Antibody mutations against a bacterial bleomycin resistance protein

Target sequence: MSDTATRFLSAVPALASLDIQRSVDFFCSVLGFSQVHAAQGEYGIVSSGPVEIHFWACSEPHIAANTSCRVQVEGIEALHAVCQAAGVVHPAAPLGARPWGSTEFGALDPDKNLVTFFQRNVA

Starting antibody Fv: VH: QVQLVQSGAEVKKPGASVKVSCKGSGYTFKYAYIHWVRQAPGQRLEWIGEILPTTGIKRYNQKFKGRVTLTVDISASTAYMELSSLRSEDTAVYYCARDKEYINVAEIWGQGTLVTVSS VL: DVVMTQSPLSLPVTPGEPASISCRSSQSLLNINGYSFVNWYLQKPGQSPQLLIYGVSNRASGVPDRFSGSGSGTDFTLKISRVEAEDVGVYYCMQDDVDQDTFGQGTKVEIK

The predicted pose of the binder on its target:
Amino acid sequence: MSDTATRFLSAVPALASLDIQRSVDFFCSVLGFSQVHAAQGEYGIVSSGPVEIHFWACSEPHIAANTSCRVQVEGIEALHAVCQAAGVVHPAAPLGARPWGSTEFGALDPDKNLVTFFQRNVA
Amino acid sequence: QVQLVQSGAEVKKPGASVKVSCKGSGYTFKYAYIHWVRQAPGQRLEWIGEILPTTGIKRYNQKFKGRVTLTVDISASTAYMELSSLRSEDTAVYYCARDKEYINVAEIWGQGTLVTVSS
Amino acid sequence: DVVMTQSPLSLPVTPGEPASISCRSSQSLLNINGYSFVNWYLQKPGQSPQLLIYGVSNRASGVPDRFSGSGSGTDFTLKISRVEAEDVGVYYCMQDDVDQDTFGQGTKVEIK
Repeated sequence: MSDTATRFLSAVPALASLDIQRSVDFFCSVLGFSQVHAAQGEYGIVSSGPVEIHFWACSEPHIAANTSCRVQVEGIEALHAVCQAAGVVHPAAPLGARPWGSTEFGALDPDKNLVTFFQRNVA
Repeated sequence: QVQLVQSGAEVKKPGASVKVSCKGSGYTFKYAYIHWVRQAPGQRLEWIGEILPTTGIKRYNQKFKGRVTLTVDISASTAYMELSSLRSEDTAVYYCARDKEYINVAEIWGQGTLVTVSS
Repeated sequence: DVVMTQSPLSLPVTPGEPASISCRSSQSLLNINGYSFVNWYLQKPGQSPQLLIYGVSNRASGVPDRFSGSGSGTDFTLKISRVEAEDVGVYYCMQDDVDQDTFGQGTKVEIK
């Protein structure tokens, strides 16, 4: 018998990185995250408010190019404008409404991980 | 301005090696892949390989594996491509190119280095 | 190796007219994230290649909006809405998605 019921609180994506400091710098300089950890080139952590993303060191480009995560945001149009100006918007995932009740766009990080930003519509 | 300046033309005999340099200026050298591409006279562009300066991660065209070595001197902002066991069919213009910052695509190209291999 | 096949290989044009160049890959270039890494370069006479389009449809910095790219899977297209005299040269498609980077044969665009 369980003594305490389980309660799930959050999840933290971990993306493959070919250069930890480069990944951290991209998320901070382009996407407006803050660096939490980047020591020794093995692991990286960035945050923005309640959102935290980790990076693990990888030497295989194809692994990074085929990993992804989803990040919920507010102000998605402003973020899209920043990503568009930086040229990192996924061409098959432009900003638009989706039938499941969100507005979304995809961005590619330096290692070609797909980060899908979404904002839930009023429902 | 972001620039890549390559070393001058070389004439080599078959069996020798050549080392082409590619010096970058006007940007942080370490974050962008450096690509190497060649073009034999009248032929298409041919990818040789690429290197990520900070980690040393490399990819080579298998056609050249065993004969090509890519290296970087970050403090000198210079990438190098060495091709050994040269043959007459290695006569080509050799280009270096740098990725667009944070996007893996060769955007900034050097002026090219003609390597001529003849007896 | 992925083979990139361009068509046509020679494209005589009249300035002001549209032009279209096809590039077909020997296998699908669509990755799990739904992205194809297909790029287009222009090599003007006597010059190094210059990037026109990356990631199928993104125009590189400073490239005029008369250039556009499209496609997915195995079929990719570069279009020039109104050709200008400075657009002459050899156009290459290139993939850096699967295994080793490969270029198409080139399409020579020249004034009629």

HC and LC mark residues of the antibody's heavy and light chains, numbered sequentially along each chain. The HC loops meet a patch around target L18, D19, R22 and D25, while the LC loops face target A65, N66, H90, P91 and K112. All structures and binding outcomes here are computed rather than measured. Each step mutates the running best and is compared with it.

1. Do HC Y102R and LC Y54L together push affinity up or down?

Result: Down, by prediction, so the starting design stays. HC Y102, in CDR-H3, lies against target R22, F26, V30 and P110, and framework LC Y54 hydrogen-bonds to the target G87 backbone. The variant cannot be placed reliably. Arginine probably suits a partly nonpolar patch beside target R22 poorly, and leucine lacks the hydroxyl, but either mutation could be responsible.

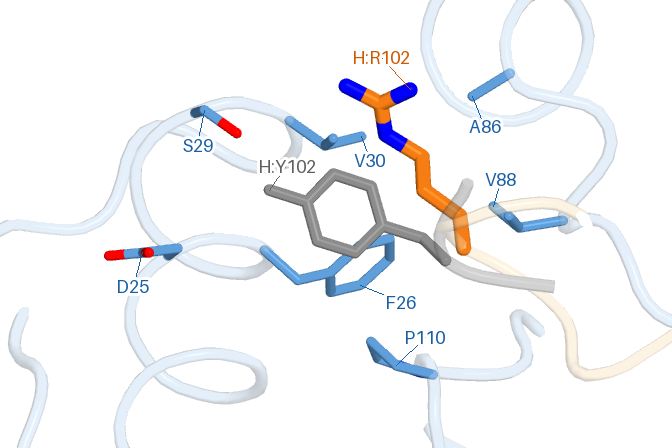
HC Y102R, with the old side chain gray, the new one orange, and target residues including F26, V30 and P110 blue. The close-ups each come from a single predicted structure, whose polar contacts are dashed; some don't hold up in repeat predictions, and the text doesn't count them.

2. Is there any binding benefit from HC L52D?

Result: None. It is a predicted liability and is dropped. This CDR-H2 leucine rests against target L18 and R22, and no dependable arrangement emerges with aspartate. Although an acid might seem to complement target R22, the cost of burying charge beside target L18 may outweigh that attraction.

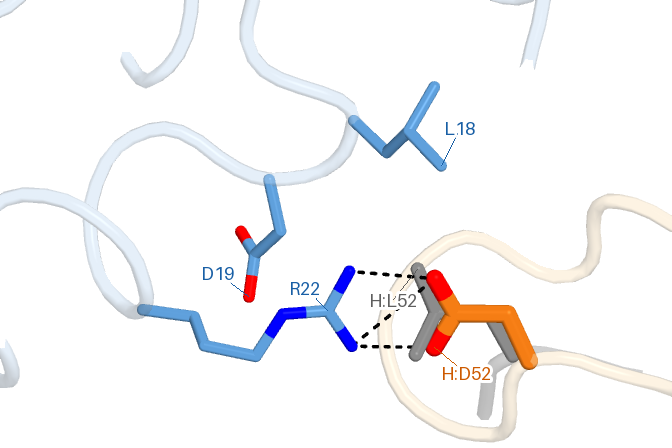
HC L52D beside target L18, D19 and R22.

3. Would HC Y31R with HC Y33T hurt the binder's grip?

Result: No, the pair is expected to improve it, and both join the running best. In CDR-H1, HC R31 trades tyrosine's hydrogen bond to target D25 for a salt bridge with target D19 and contact with target Q21. HC Y33 only grazes the target, as does its replacement. HC Y102 gains contact with target D25, while HC T55 loses target D19. The salt bridge is a plausible cause, though neither mutation is tested alone.

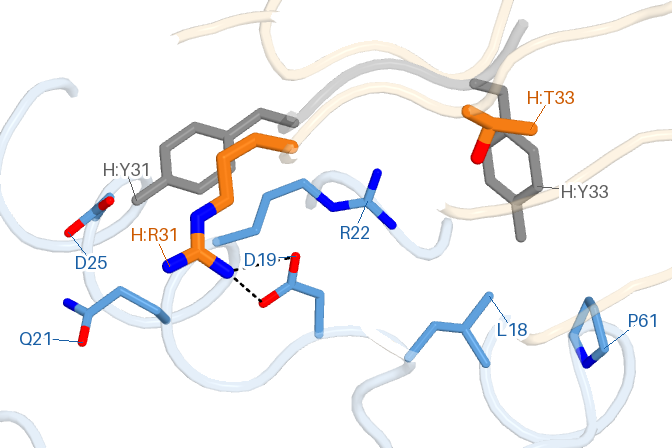
HC Y31R and HC Y33T near target D19, Q21, R22 and D25.

4. Which way do HC L52F and HC I57V move affinity?

Result: Far down in the prediction, and neither is kept. These CDR-H2 residues both contact target L18, and the variant has no trustworthy placement. Enlarging one while shortening the other may spoil a close fit, even though both stay hydrophobic.

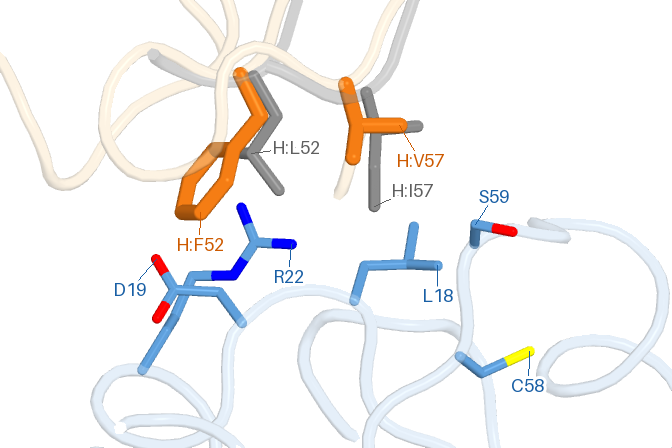
HC L52F and HC I57V, laid onto the earlier design's pose, near target L18, R22 and S59.

5. Does binding gain anything from HC I103V?

Result: No predicted benefit and no harm, so isoleucine stays. It leans on target V88 from CDR-H3, whereas the shorter valine only brushes target G87 and V88. That extra contact appears to contribute little.

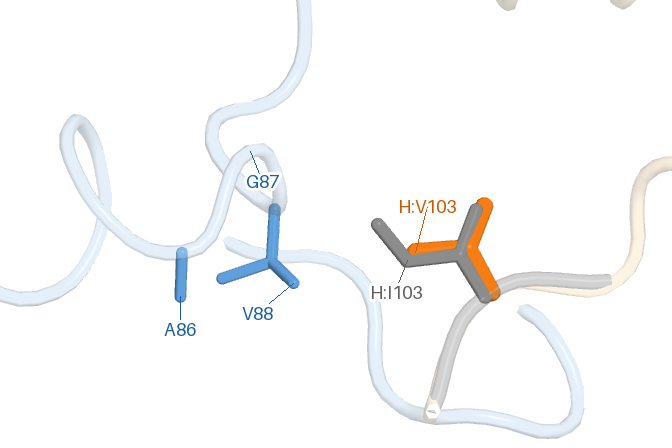
HC I103V beside target A86, G87 and V88.

6. Would HC I103M with LC S57F loosen the binder's hold?

Result: Yes, modelled binding is much weaker, and the pair is discarded. Methionine loses the contact with target V88, and HC Y102 leaves target P110. In CDR-L2, phenylalanine settles against target P91, which serine hardly reaches. The added contact evidently does not ensure a gain, although the blame cannot be divided between the mutations.

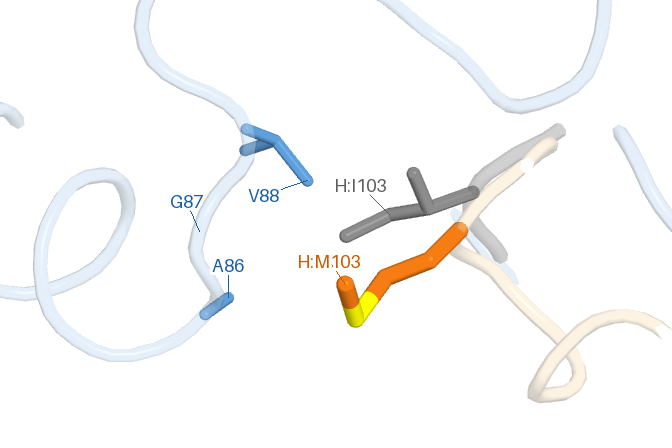
HC I103M beside target A86, G87 and V88.

7. In your view, does HC P53V raise or lower affinity?

Result: It raises predicted affinity and enters the running best. Neither residue at this CDR-H2 position makes lasting contact with the target. Nearby, HC T55 gains a hydrogen bond to the target L18 backbone and contact with target D19, and HC T33 bonds to target R22. Hydrogen bonds from HC R31 and HC T54 disappear, as does the HC N104 contact with target K112. Removing proline's constraint may let the loop settle more favorably.

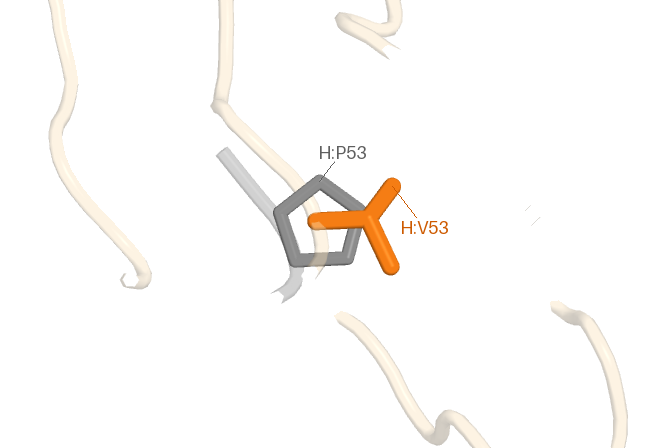
HC P53V, with no target residue close enough to be drawn.

8. Does HC I57Y bring any binding benefit?

Result: None. It is a large predicted liability and is left behind. Isoleucine fits against target L18, S59 and P61, while the tyrosine variant finds no convincing position. The ring is probably too bulky for that space.

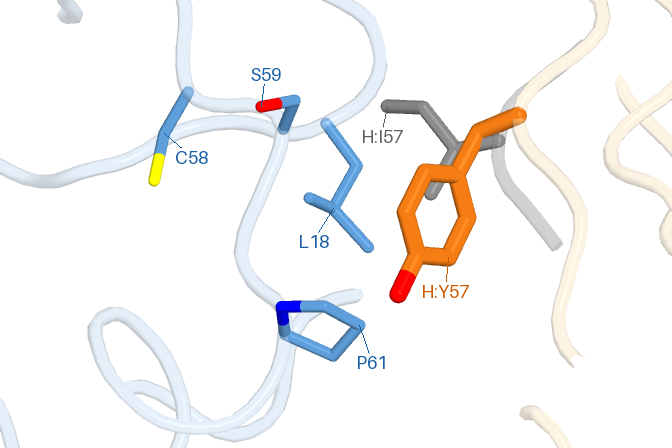
HC I57Y among target L18, C58, S59 and P61.

9. Would HC T55W hurt the grip on the target?

Result: Yes, it is expected to weaken binding greatly, so threonine stays. HC T55 hydrogen-bonds to the target L18 backbone and touches target D19. With tryptophan the complex is uncertain, plausibly because a large ring cannot stand in for a small polar group so near the backbone.

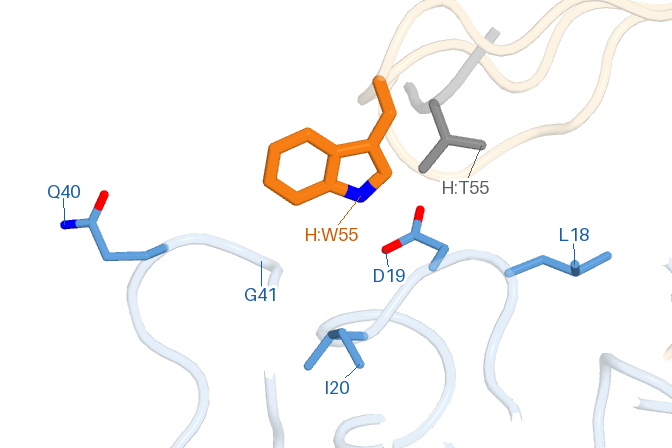
HC T55W near target L18, D19, I20 and Q40.

10. Does HC L52M send affinity up or down?

Result: Sharply down, as computed, and leucine is retained. Methionine still meets target L18, but HC T33 and HC T55 lose their hydrogen bonds, and HC I57 leaves target P61. Together with the aspartate and phenylalanine variants, this suggests that leucine's branched shape helps seat its neighbors.

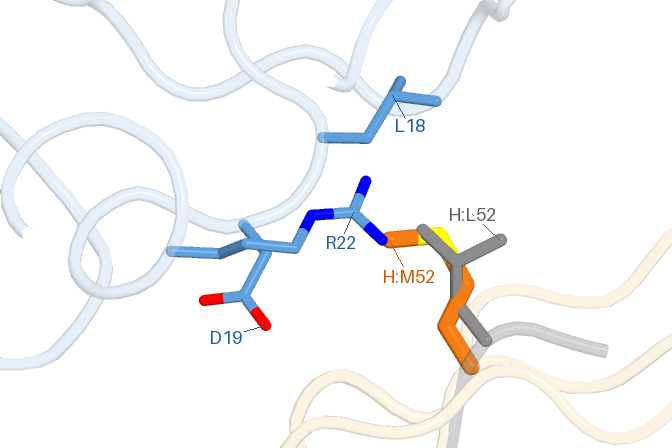
HC L52M beside target L18, D19 and R22.

11. Is there any gain from combining HC Y102V and LC G34Y?

Result: None. The predicted loss is large, and both are dropped. HC Y102 spans target R22, D25, F26, V30 and P110, while LC G34, in CDR-L1, makes a backbone hydrogen bond with target H90. The variant's contacts cannot be read with confidence. Valine may cover too little surface, tyrosine may distort the loop at the glycine, or both.

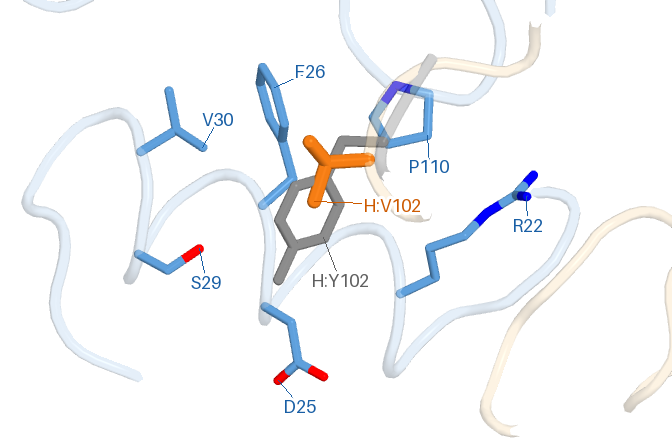
HC Y102V facing target R22, D25, F26, V30 and P110.

12. Would LC N33Q weaken the binder's hold?

Result: Yes, weaker binding is predicted, so asparagine stays. From CDR-L1 it hydrogen-bonds to the backbone of target A65, T67 and K112 and touches target L114. Glutamine merely skims the surface, and neighboring LC I32 and LC G34 lose backbone hydrogen bonds. The amide is the same, but an extra methylene probably puts it out of register.

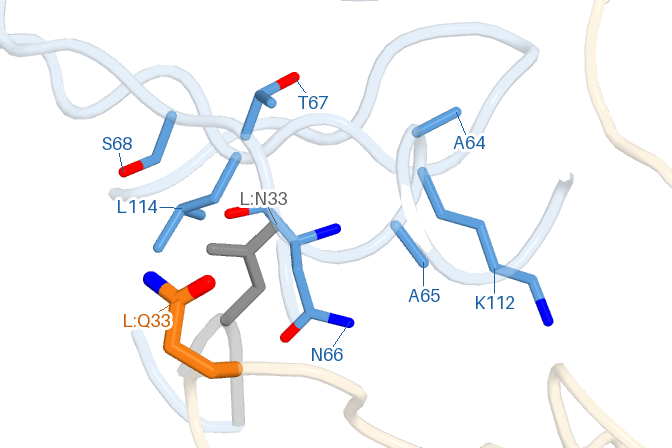
LC N33Q near target A65, N66, T67, K112 and L114.

13. Does HC I103L paired with LC N33Q push affinity up or down?

Result: Far down, by prediction, and neither is carried forward. Glutamine here bonds to the backbone of target N66 and T67, but lacks asparagine's bonds to target A65 and K112. Leucine only grazes target G87 and V88, and HC Y102 loses target R22. The drop exceeds that of step 12, suggesting that HC I103L adds a cost in this combination.

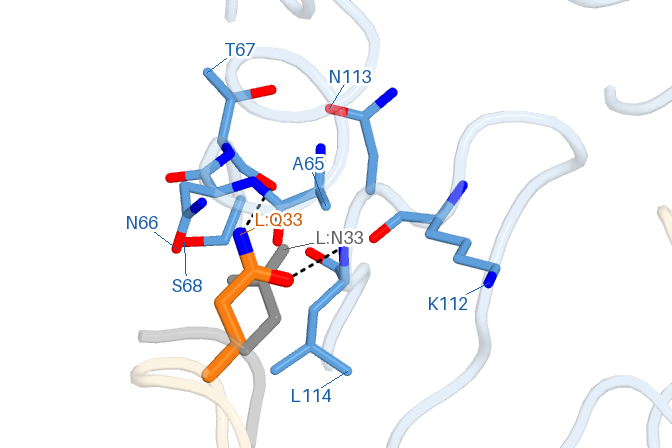
LC N33Q near target N66, T67, K112 and L114.

14. Is there a binding benefit from LC Y35F with LC D96N?

Result: None. The pair is a severe modelled liability and is set aside. LC Y35, in CDR-L1, lies against target L108 and K112, and LC D96, in CDR-L3, forms a salt bridge with that lysine. No reliable complex emerges. Neutralizing the acid is a likely cause, but the missing tyrosine hydroxyl may also matter.

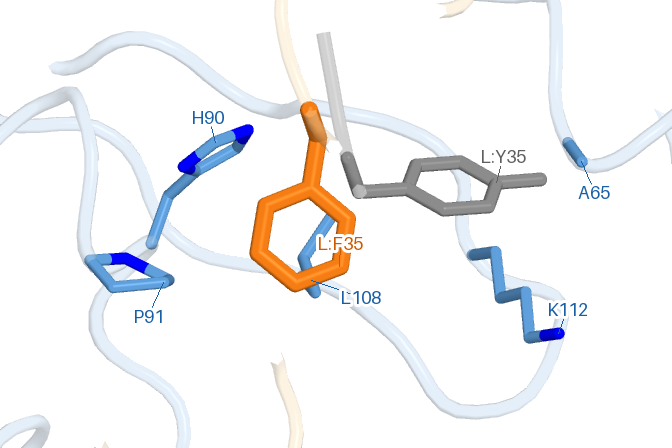
LC Y35F near target H90, P91, L108 and K112.

15. Would LC L29S with LC F37L hurt the binder's grip?

Result: No, it is predicted to improve, and both CDR-L1 mutations join the running best. LC position 29 makes no lasting target contact either way, and LC L37 keeps phenylalanine's contacts with target P91 and L108. Elsewhere, HC R31 and HC L52 gain target R22, and LC V98 gains target P61. HC T33 and LC G34 lose hydrogen bonds, and LC Y35 leaves target K112. Smaller side chains may let the antibody reseat, but the contacts give no clear explanation.

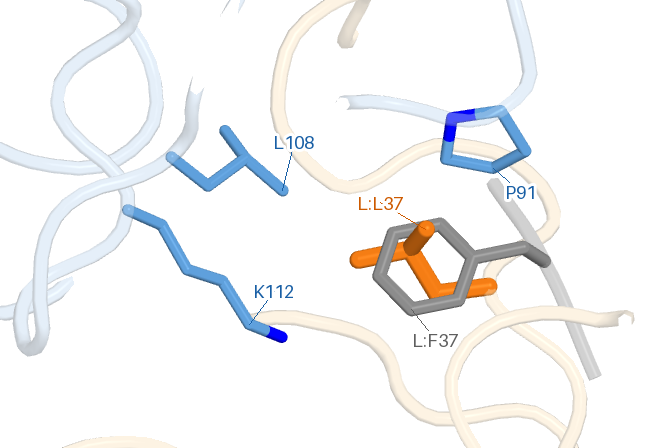
LC F37L beside target P91, L108 and K112.

The overall best carries HC Y31R, Y33T and P53V with LC L29S and F37L, and is predicted to bind far better than the starting design.

Final sequence: VH: QVQLVQSGAEVKKPGASVKVSCKGSGYTFKRATIHWVRQAPGQRLEWIGEILVTTGIKRYNQKFKGRVTLTVDISASTAYMELSSLRSEDTAVYYCARDKEYINVAEIWGQGTLVTVSS VL: DVVMTQSPLSLPVTPGEPASISCRSSQSSLNINGYSLVNWYLQKPGQSPQLLIYGVSNRASGVPDRFSGSGSGTDFTLKISRVEAEDVGVYYCMQDDVDQDTFGQGTKVEIK

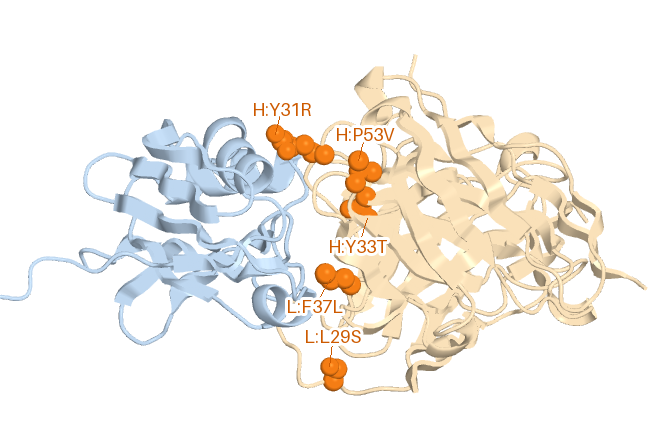
The whole final complex, with the target pale blue, the binder pale orange, and side chains that differ from the start as orange spheres.

Around target L18 and D19, the predictions favor branched hydrophobic side chains at HC L52 and I57, a small hydroxyl-bearing one at HC T55, and a positive charge at HC R31, introduced alongside HC T33. They also favor a short amide at LC N33 against the target backbone. Paired mutations suggest keeping aromatic HC Y102 over target F26, V30 and P110, and acidic LC D96 opposite target K112. HC position 103 accepts isoleucine or valine, and leucine suffices at LC position 37.

The predictions argue against added bulk or charge beside target L18, and against assuming that conservative mutations such as HC L52M or LC N33Q are harmless. They favor preserving those close fits while adjusting loop residues that support them, as with valine at HC position 53.